# Redesigning a nanobody against an acetyltransferase

Our target is an acetyltransferase of the isoleucine patch superfamily, from the Microgenomates group.

Target sequence: MYKFPWLSINENAFVGKIKVKQGRTTFINWGCYISDYVEIGEGVLFGPNSIVHTSSHQTVKGEFIKDQKIIYKKVIIGDDVWIGAGAIILGGNVIKSGAVIGAGSVLTEDHVVGENEIWAGNPCKFLKMRE

Starting nanobody, numbered sequentially along the chain: QVQLVESGGGSVQAGGSLRLSCVASGDILRILMMGWFRQAPGKEREGVAALDVLYDITYYADSVKGRFTVSLDNAKNTVYLQMNSLKPEDTALYYCAADHEGSDYPLSPENYKYWGQGTQVTVSA

Folding the sequences together gives this model.
Amino acid sequence: MYKFPWLSINENAFVGKIKVKQGRTTFINWGCYISDYVEIGEGVLFGPNSIVHTSSHQTVKGEFIKDQKIIYKKVIIGDDVWIGAGAIILGGNVIKSGAVIGAGSVLTEDHVVGENEIWAGNPCKFLKMRE
Amino acid sequence: QVQLVESGGGSVQAGGSLRLSCVASGDILRILMMGWFRQAPGKEREGVAALDVLYDITYYADSVKGRFTVSLDNAKNTVYLQMNSLKPEDTALYYCAADHEGSDYPLSPENYKYWGQGTQVTVSA
């Protein structure tokens, strides 16, 4: 993992093969886990211990889950997004520019978080707009 | 929902070349995989070439390696299949496919949700 002017990765973070827009610095804080298949805009903040996890297993009944197909779904994060401390972002999510994901939230698969929207909770839901 | 439209099929003599195009529209931001598949009469649909849209990682069936090239033009939301050194056994209906999911089996048709209508490629001896 390499440090660039547009990407700062704190020690003790795990970062996979990601794509980050050159521009204002994106910060990946202590203890973060960012898997492969994540596109990230400029100026994004990842709070400590936040997780972006783009893979899962099929769970068809009658077969051990560990032996079932691994599925990957891309996560797209726009500019000026704040992922709160301890938040979990699952695959297939589009988090548009200016959005905020509240600390400790779980954004389940396949949602669109709109521009400047604040989402929170488990499961993560729209809360309000940035003002 | 993703819509795919193929073009570029036709008839050519063995040794010739064709270039297929597939234009994607709809929910394209979430596309992770795009690929080309083919089905000859009496045979099952098989993977020909596929591309990981984010990392530009390409996959090819052994039968087409070195002859076919898959590529992506992000500005036009278009995936291409350049087919060189064509053989009669390449004759088939060629389909473009896309999916929002990826897996360890990028050339397996069952891993793709969105399909085009197909374009015919005929290679005469």

All the structures and binding outcomes that follow are computed, and none is measured.

## L29R

We begin in the nanobody's CDR1 with L29R, replacing a leucine whose backbone hydrogen-bonds to target K74. The variant is inferior by the score, so the starting design remains our baseline. It has no reliable modelled pose. Arginine's positive charge may be unwelcome near the target lysine, but that is an inference.

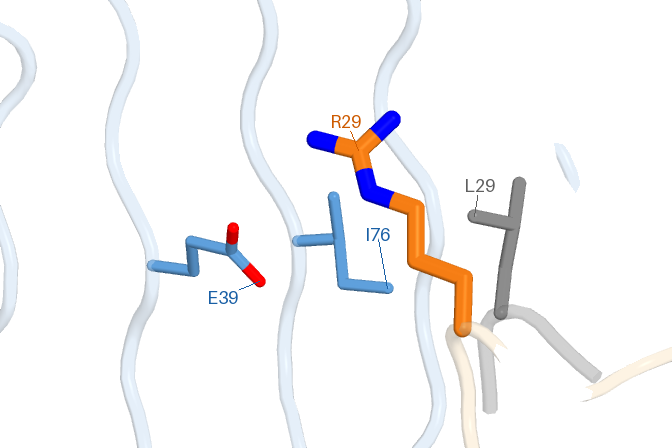
L29R is shown near target E39 and I76, with the old side chain gray, the new one orange and target residues blue. In every panel, a dashed line is a polar contact in that particular model; the text follows the consensus of the predictions, so the two can differ.

## L29D/G102N

Now take L29D/G102N. Both old residues hydrogen-bond through their backbones: L29 to target K74, and G102, in CDR3, to the backbone of target Y72. The predicted effect is positive, and the pair enters the baseline.

Those bonds survive, and N102 adds a side-chain hydrogen bond to target Y37. Elsewhere, binder R30 loses its bond to the backbone of target H111, binder I31 its backbone bond to target K74, and binder E101 its salt bridge with target K73. The added bond may help, as may an acid near K74, but we cannot credit either replacement alone.

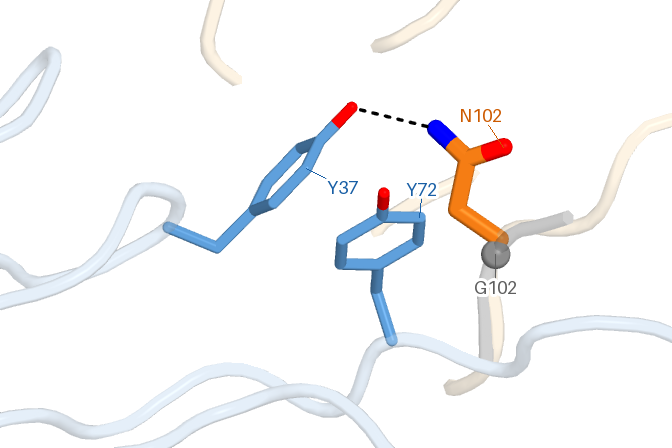
G102N is shown with target Y37 and Y72.

## E101V

E101V replaces a CDR3 glutamate that rests against target I71 and K73. This is predicted to impair binding, and we keep the glutamate. Valine touches the same residues, so the contacts do not explain the result. Perhaps a negative charge suits this lysine-rich stretch even without a steady salt bridge.

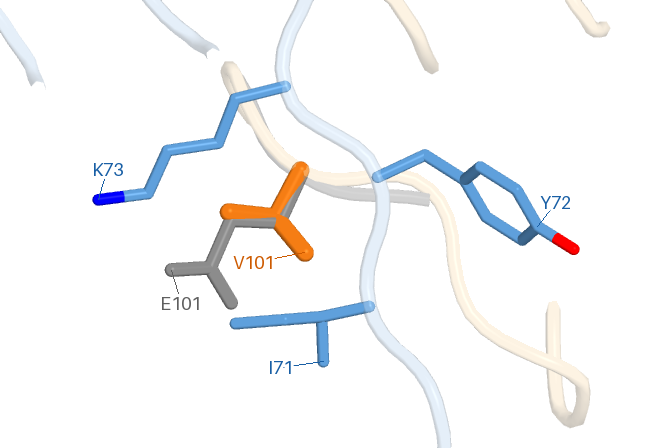
E101V appears beside target I71, Y72 and K73.

## N111E

Farther along CDR3, N111E changes an asparagine that hydrogen-bonds to target K69. The variant is about level by the score, and the baseline stands. Glutamate forms a salt bridge with the same lysine, but the cost of stripping water from the charges may offset their attraction.

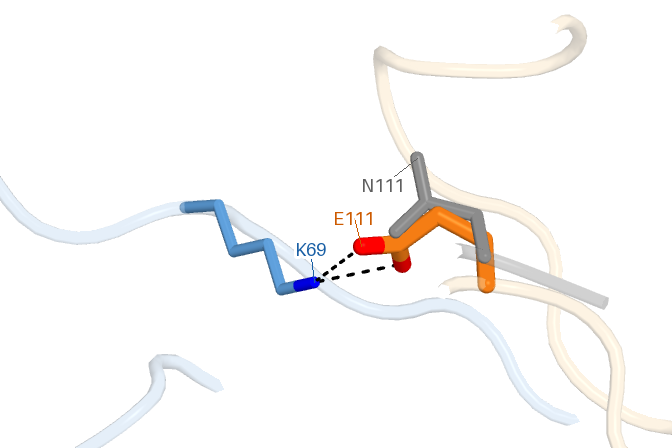
N111E is drawn with target K69.

## N102V

With N102V, we replace the asparagine that hydrogen-bonds to target Y37 and pairs with the backbone of target Y72. The predicted effect is roughly neutral, so N102 stays.

Valine preserves the backbone pairing and leans against Y37. Binder Y55 gains contact with target D36 and binder E101 regains its salt bridge with target K73, while binder L32 loses touch with target Y72. The side-chain hydrogen bond thus seems dispensable, possibly because these gains compensate.

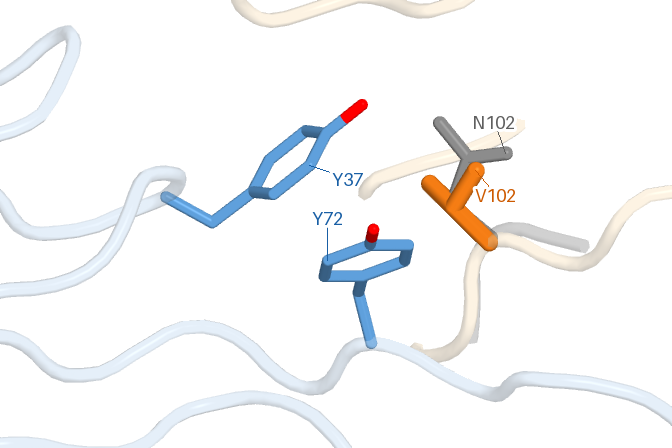
N102V is shown beside target Y37 and Y72.

## D29L/E101V

D29L/E101V restores leucine where D29 makes a backbone bond to target K74, and replaces the glutamate lying against target I71 and K73. By the score, this variant is inferior to the baseline, and we drop it. Both positions keep their contacts, which leaves no visible cause. E101V was unfavorable alone and could account for the result, so we learn little about position 29.

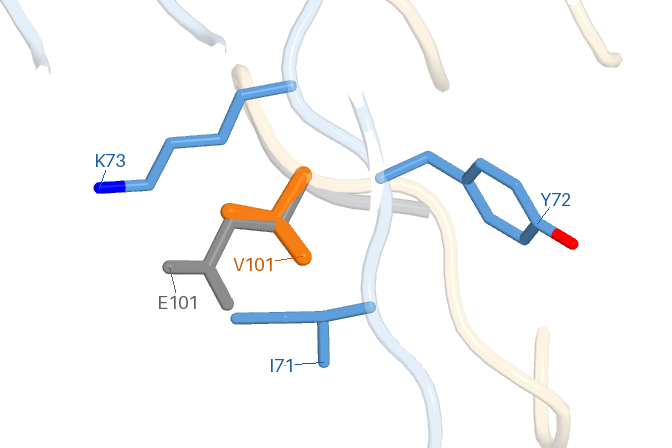
The E101V replacement is drawn with target I71, Y72 and K73.

## Y55W

Let's turn to CDR2 and Y55W. The tyrosine lies against target K17 and Y37 and hydrogen-bonds to their backbones. The predicted effect is strongly negative, and Y55 is retained. We get no trustworthy pose for the variant. Tryptophan is aromatic too, but it is larger and lacks the hydroxyl, suggesting that this site depends on tyrosine's particular shape and polar tip.

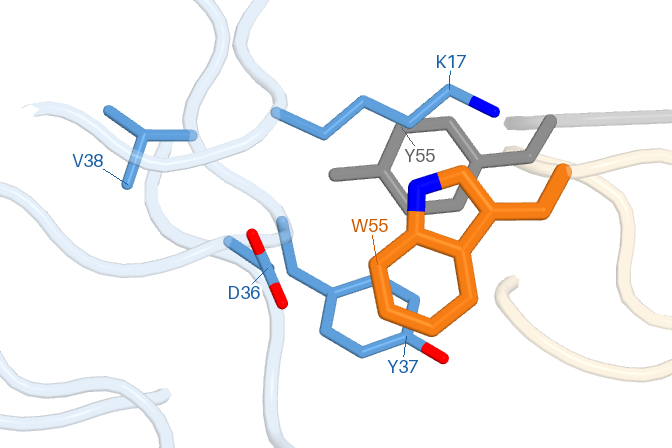
Y55W appears with target K17, D36, Y37 and V38.

## S103V/N111E

Back in CDR3, S103V/N111E changes a serine that only grazes target K69 and I70, along with the asparagine bonded to K69. The pair is predicted to impair binding and is not carried forward.

E111 again makes its salt bridge with K69, while V103 has no lasting contact with the target. Binder R30 now rests against target G92 and binder N102 against target Y72, which binder L32 no longer touches. Since N111E alone was neutral, suspicion falls on S103V, perhaps because this lightly engaged position prefers a polar side chain.

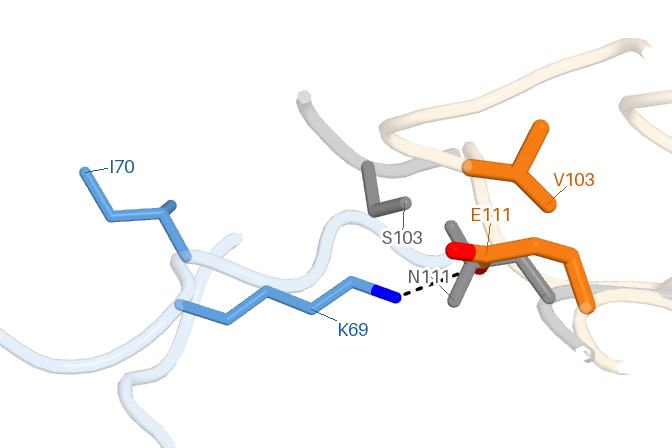
S103V and N111E are shown with target K69 and I70.

## R30N/S103R

Consider R30N/S103R. In CDR1, R30 hydrogen-bonds to the backbone of target G92 and lies against target V94, while S103 brushes target K69 and I70. The variant is far inferior by the score, leaving the baseline unchanged.

No dependable pose emerges. Asparagine may be too short to reach G92, and an arginine at binder position 103 may repel K69. We cannot separate those possibilities.

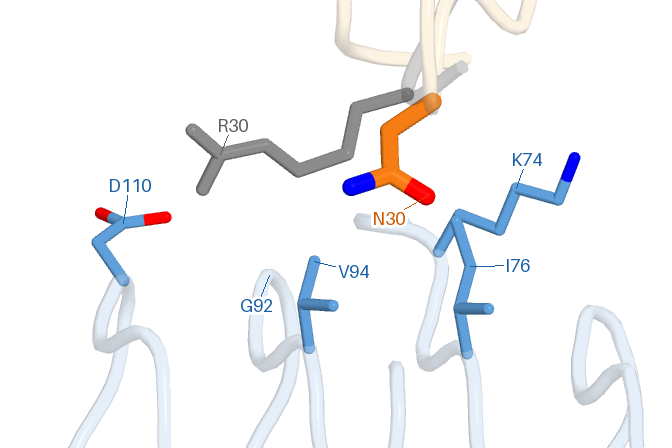
R30N is shown with target K74, I76, G92, V94 and D110, with the variant laid onto the baseline's pose.

## Y55M/S103G

Y55M/S103G replaces both the tyrosine bonded to the backbones of target K17 and Y37 and the serine skimming target K69 and I70. It is predicted to impair binding severely, and we keep neither replacement.

The variant cannot be placed with confidence. Methionine has neither ring nor hydroxyl, and glycine may loosen CDR3. Given Y55W, losing the tyrosine is a plausible cause, though this pair does not isolate it.

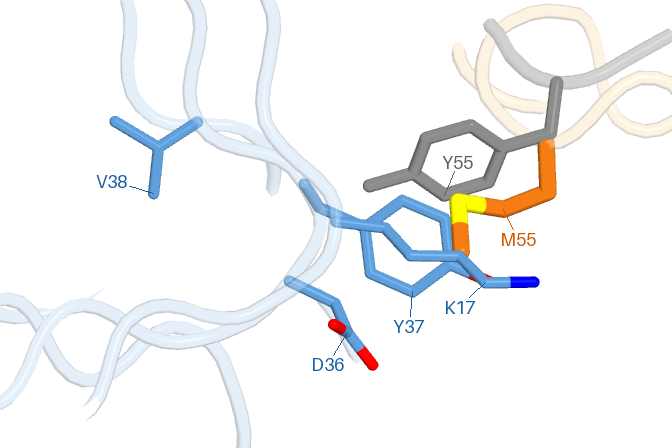
Y55M is drawn among target K17, D36, Y37 and V38.

## Y55R/N102W

In Y55R/N102W, both old residues hydrogen-bond to target Y37, with Y55 also engaging target K17 and N102 target Y72. Here the predicted effect is negative and large, so the baseline holds.

The resulting pose is too uncertain to interpret. Arginine would bring positive charge near K17 while removing the tyrosine's fit, and tryptophan might crowd Y37. Either or both could be responsible.

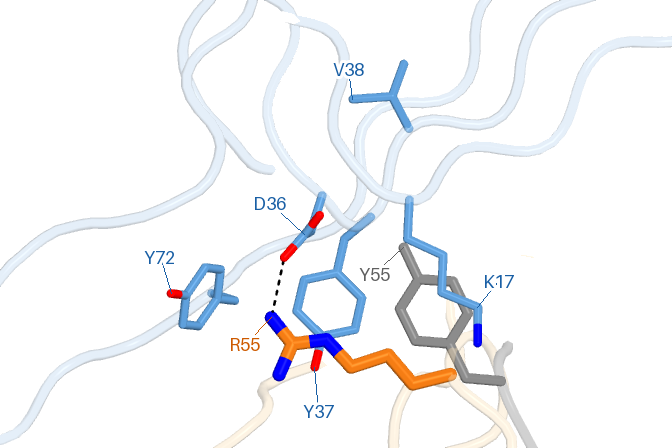
Y55R appears with target K17, D36, Y37, V38 and Y72.

## R30P/L32K

R30P/L32K takes us to CDR1 again. R30 reaches target G92 and V94, while L32 nestles against target Y37, Y72, K73 and K74. By the score the variant is greatly inferior, and we set it aside.

Without a credible pose, we can only reason from chemistry. Proline removes arginine's reach and constrains the backbone, while lysine puts a positive charge where leucine sat among tyrosines and lysines. How much each contributes is unknown.

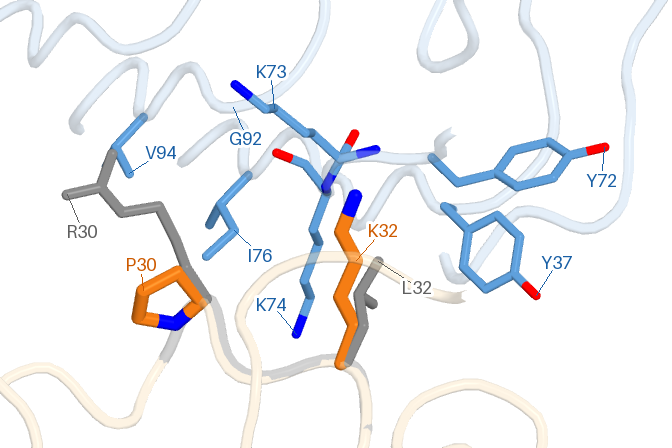
R30P and L32K, overlaid on the baseline's pose, are shown with target Y37, Y72, K73, K74, I76, G92 and V94.

## L54P/Y55E

L54P/Y55E changes neighbors in CDR2. L54 touches target K19, Y37 and E39, and its backbone hydrogen-bonds to K19; Y55 holds target K17 and Y37. The combination is predicted to impair binding sharply, and the baseline is kept.

Modelling yields no convincing arrangement. Proline could distort the backbone that meets K19, and glutamate cannot reproduce tyrosine's aromatic packing, but neither effect is tested separately.

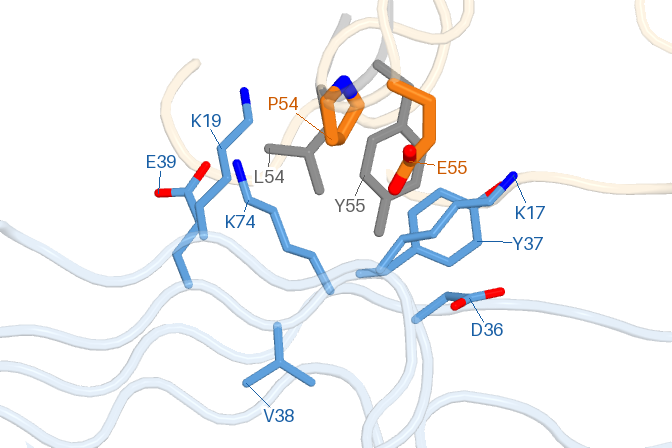
L54P and Y55E are drawn with target K17, K19, D36, Y37, V38, E39 and K74.

## L54F

L54F replaces that same leucine, which sits against target K19, Y37 and E39. The variant is far superior by the score and becomes the baseline.

Phenylalanine keeps the backbone bond to K19 and the packing against K19 and Y37. It gives up E39 and reaches target V38 and K74. The likely reason for the gain is that a broad, flat ring fills this surface better, meeting the tyrosine and the nonpolar stems of the lysines.

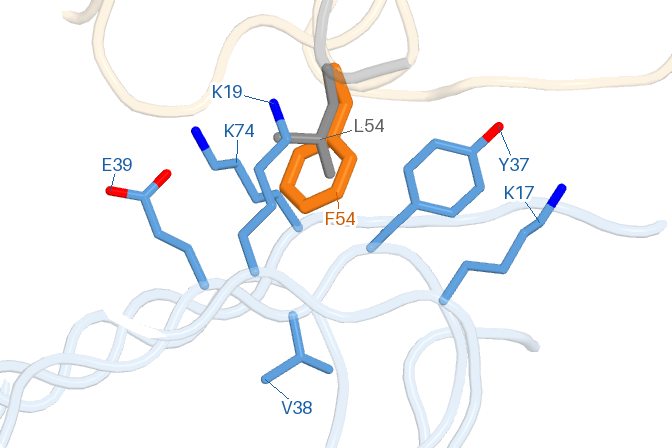
L54F is shown among target K17, K19, Y37, V38, E39 and K74.

## S103T

S103T changes the CDR3 serine, which in this baseline rests against target K69. Predicted binding is essentially unchanged, and we keep serine. Threonine makes the same contact. It resembles valine in shape but retains a hydroxyl, which fits the idea that polarity matters here, although valine was tried in a different background.

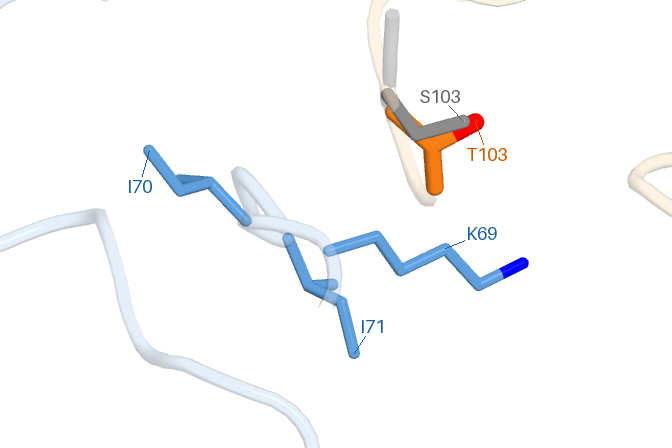
S103T appears beside target K69, I70 and I71.

## L29D/L54F/G102N

Our best design overall carries L29D/L54F/G102N. It is far superior to the start by the score, and its interface is predicted with confidence.

Final sequence: QVQLVESGGGSVQAGGSLRLSCVASGDIDRILMMGWFRQAPGKEREGVAALDVFYDITYYADSVKGRFTVSLDNAKNTVYLQMNSLKPEDTALYYCAADHENSDYPLSPENYKYWGQGTQVTVSA

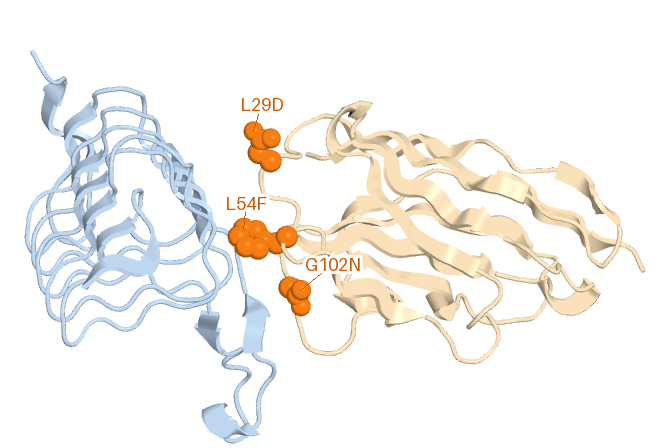
The whole final complex is shown with the target pale blue, the binder pale orange and the side chains of L29D/L54F/G102N as orange spheres.

So what does this target want from a binder? The predictions favor close packing around target Y37 and the strand containing Y72. In CDR2, that means phenylalanine at 54, the clearest single gain, and tyrosine at 55, whose hydroxyl reaches the target's backbone. Binder D52 also bonds to Y37, though it was never varied.

In CDR1, the favored design has aspartate at 29, a long arginine at 30 and a nonpolar leucine at 32, though the case for each rests on paired replacements. In CDR3, the predictions favor glutamate at 101 and accept asparagine or valine at 102, with the backbone paired to target Y72. Serine or threonine serves at 103, and asparagine or glutamate at 111.

The predictions argue against replacing Y55, even with tryptophan, and against valine at 101 and probably at 103. They also suggest avoiding prolines in the contact loops and new positive charges facing this lysine-rich surface, although most of those were tried alongside another replacement.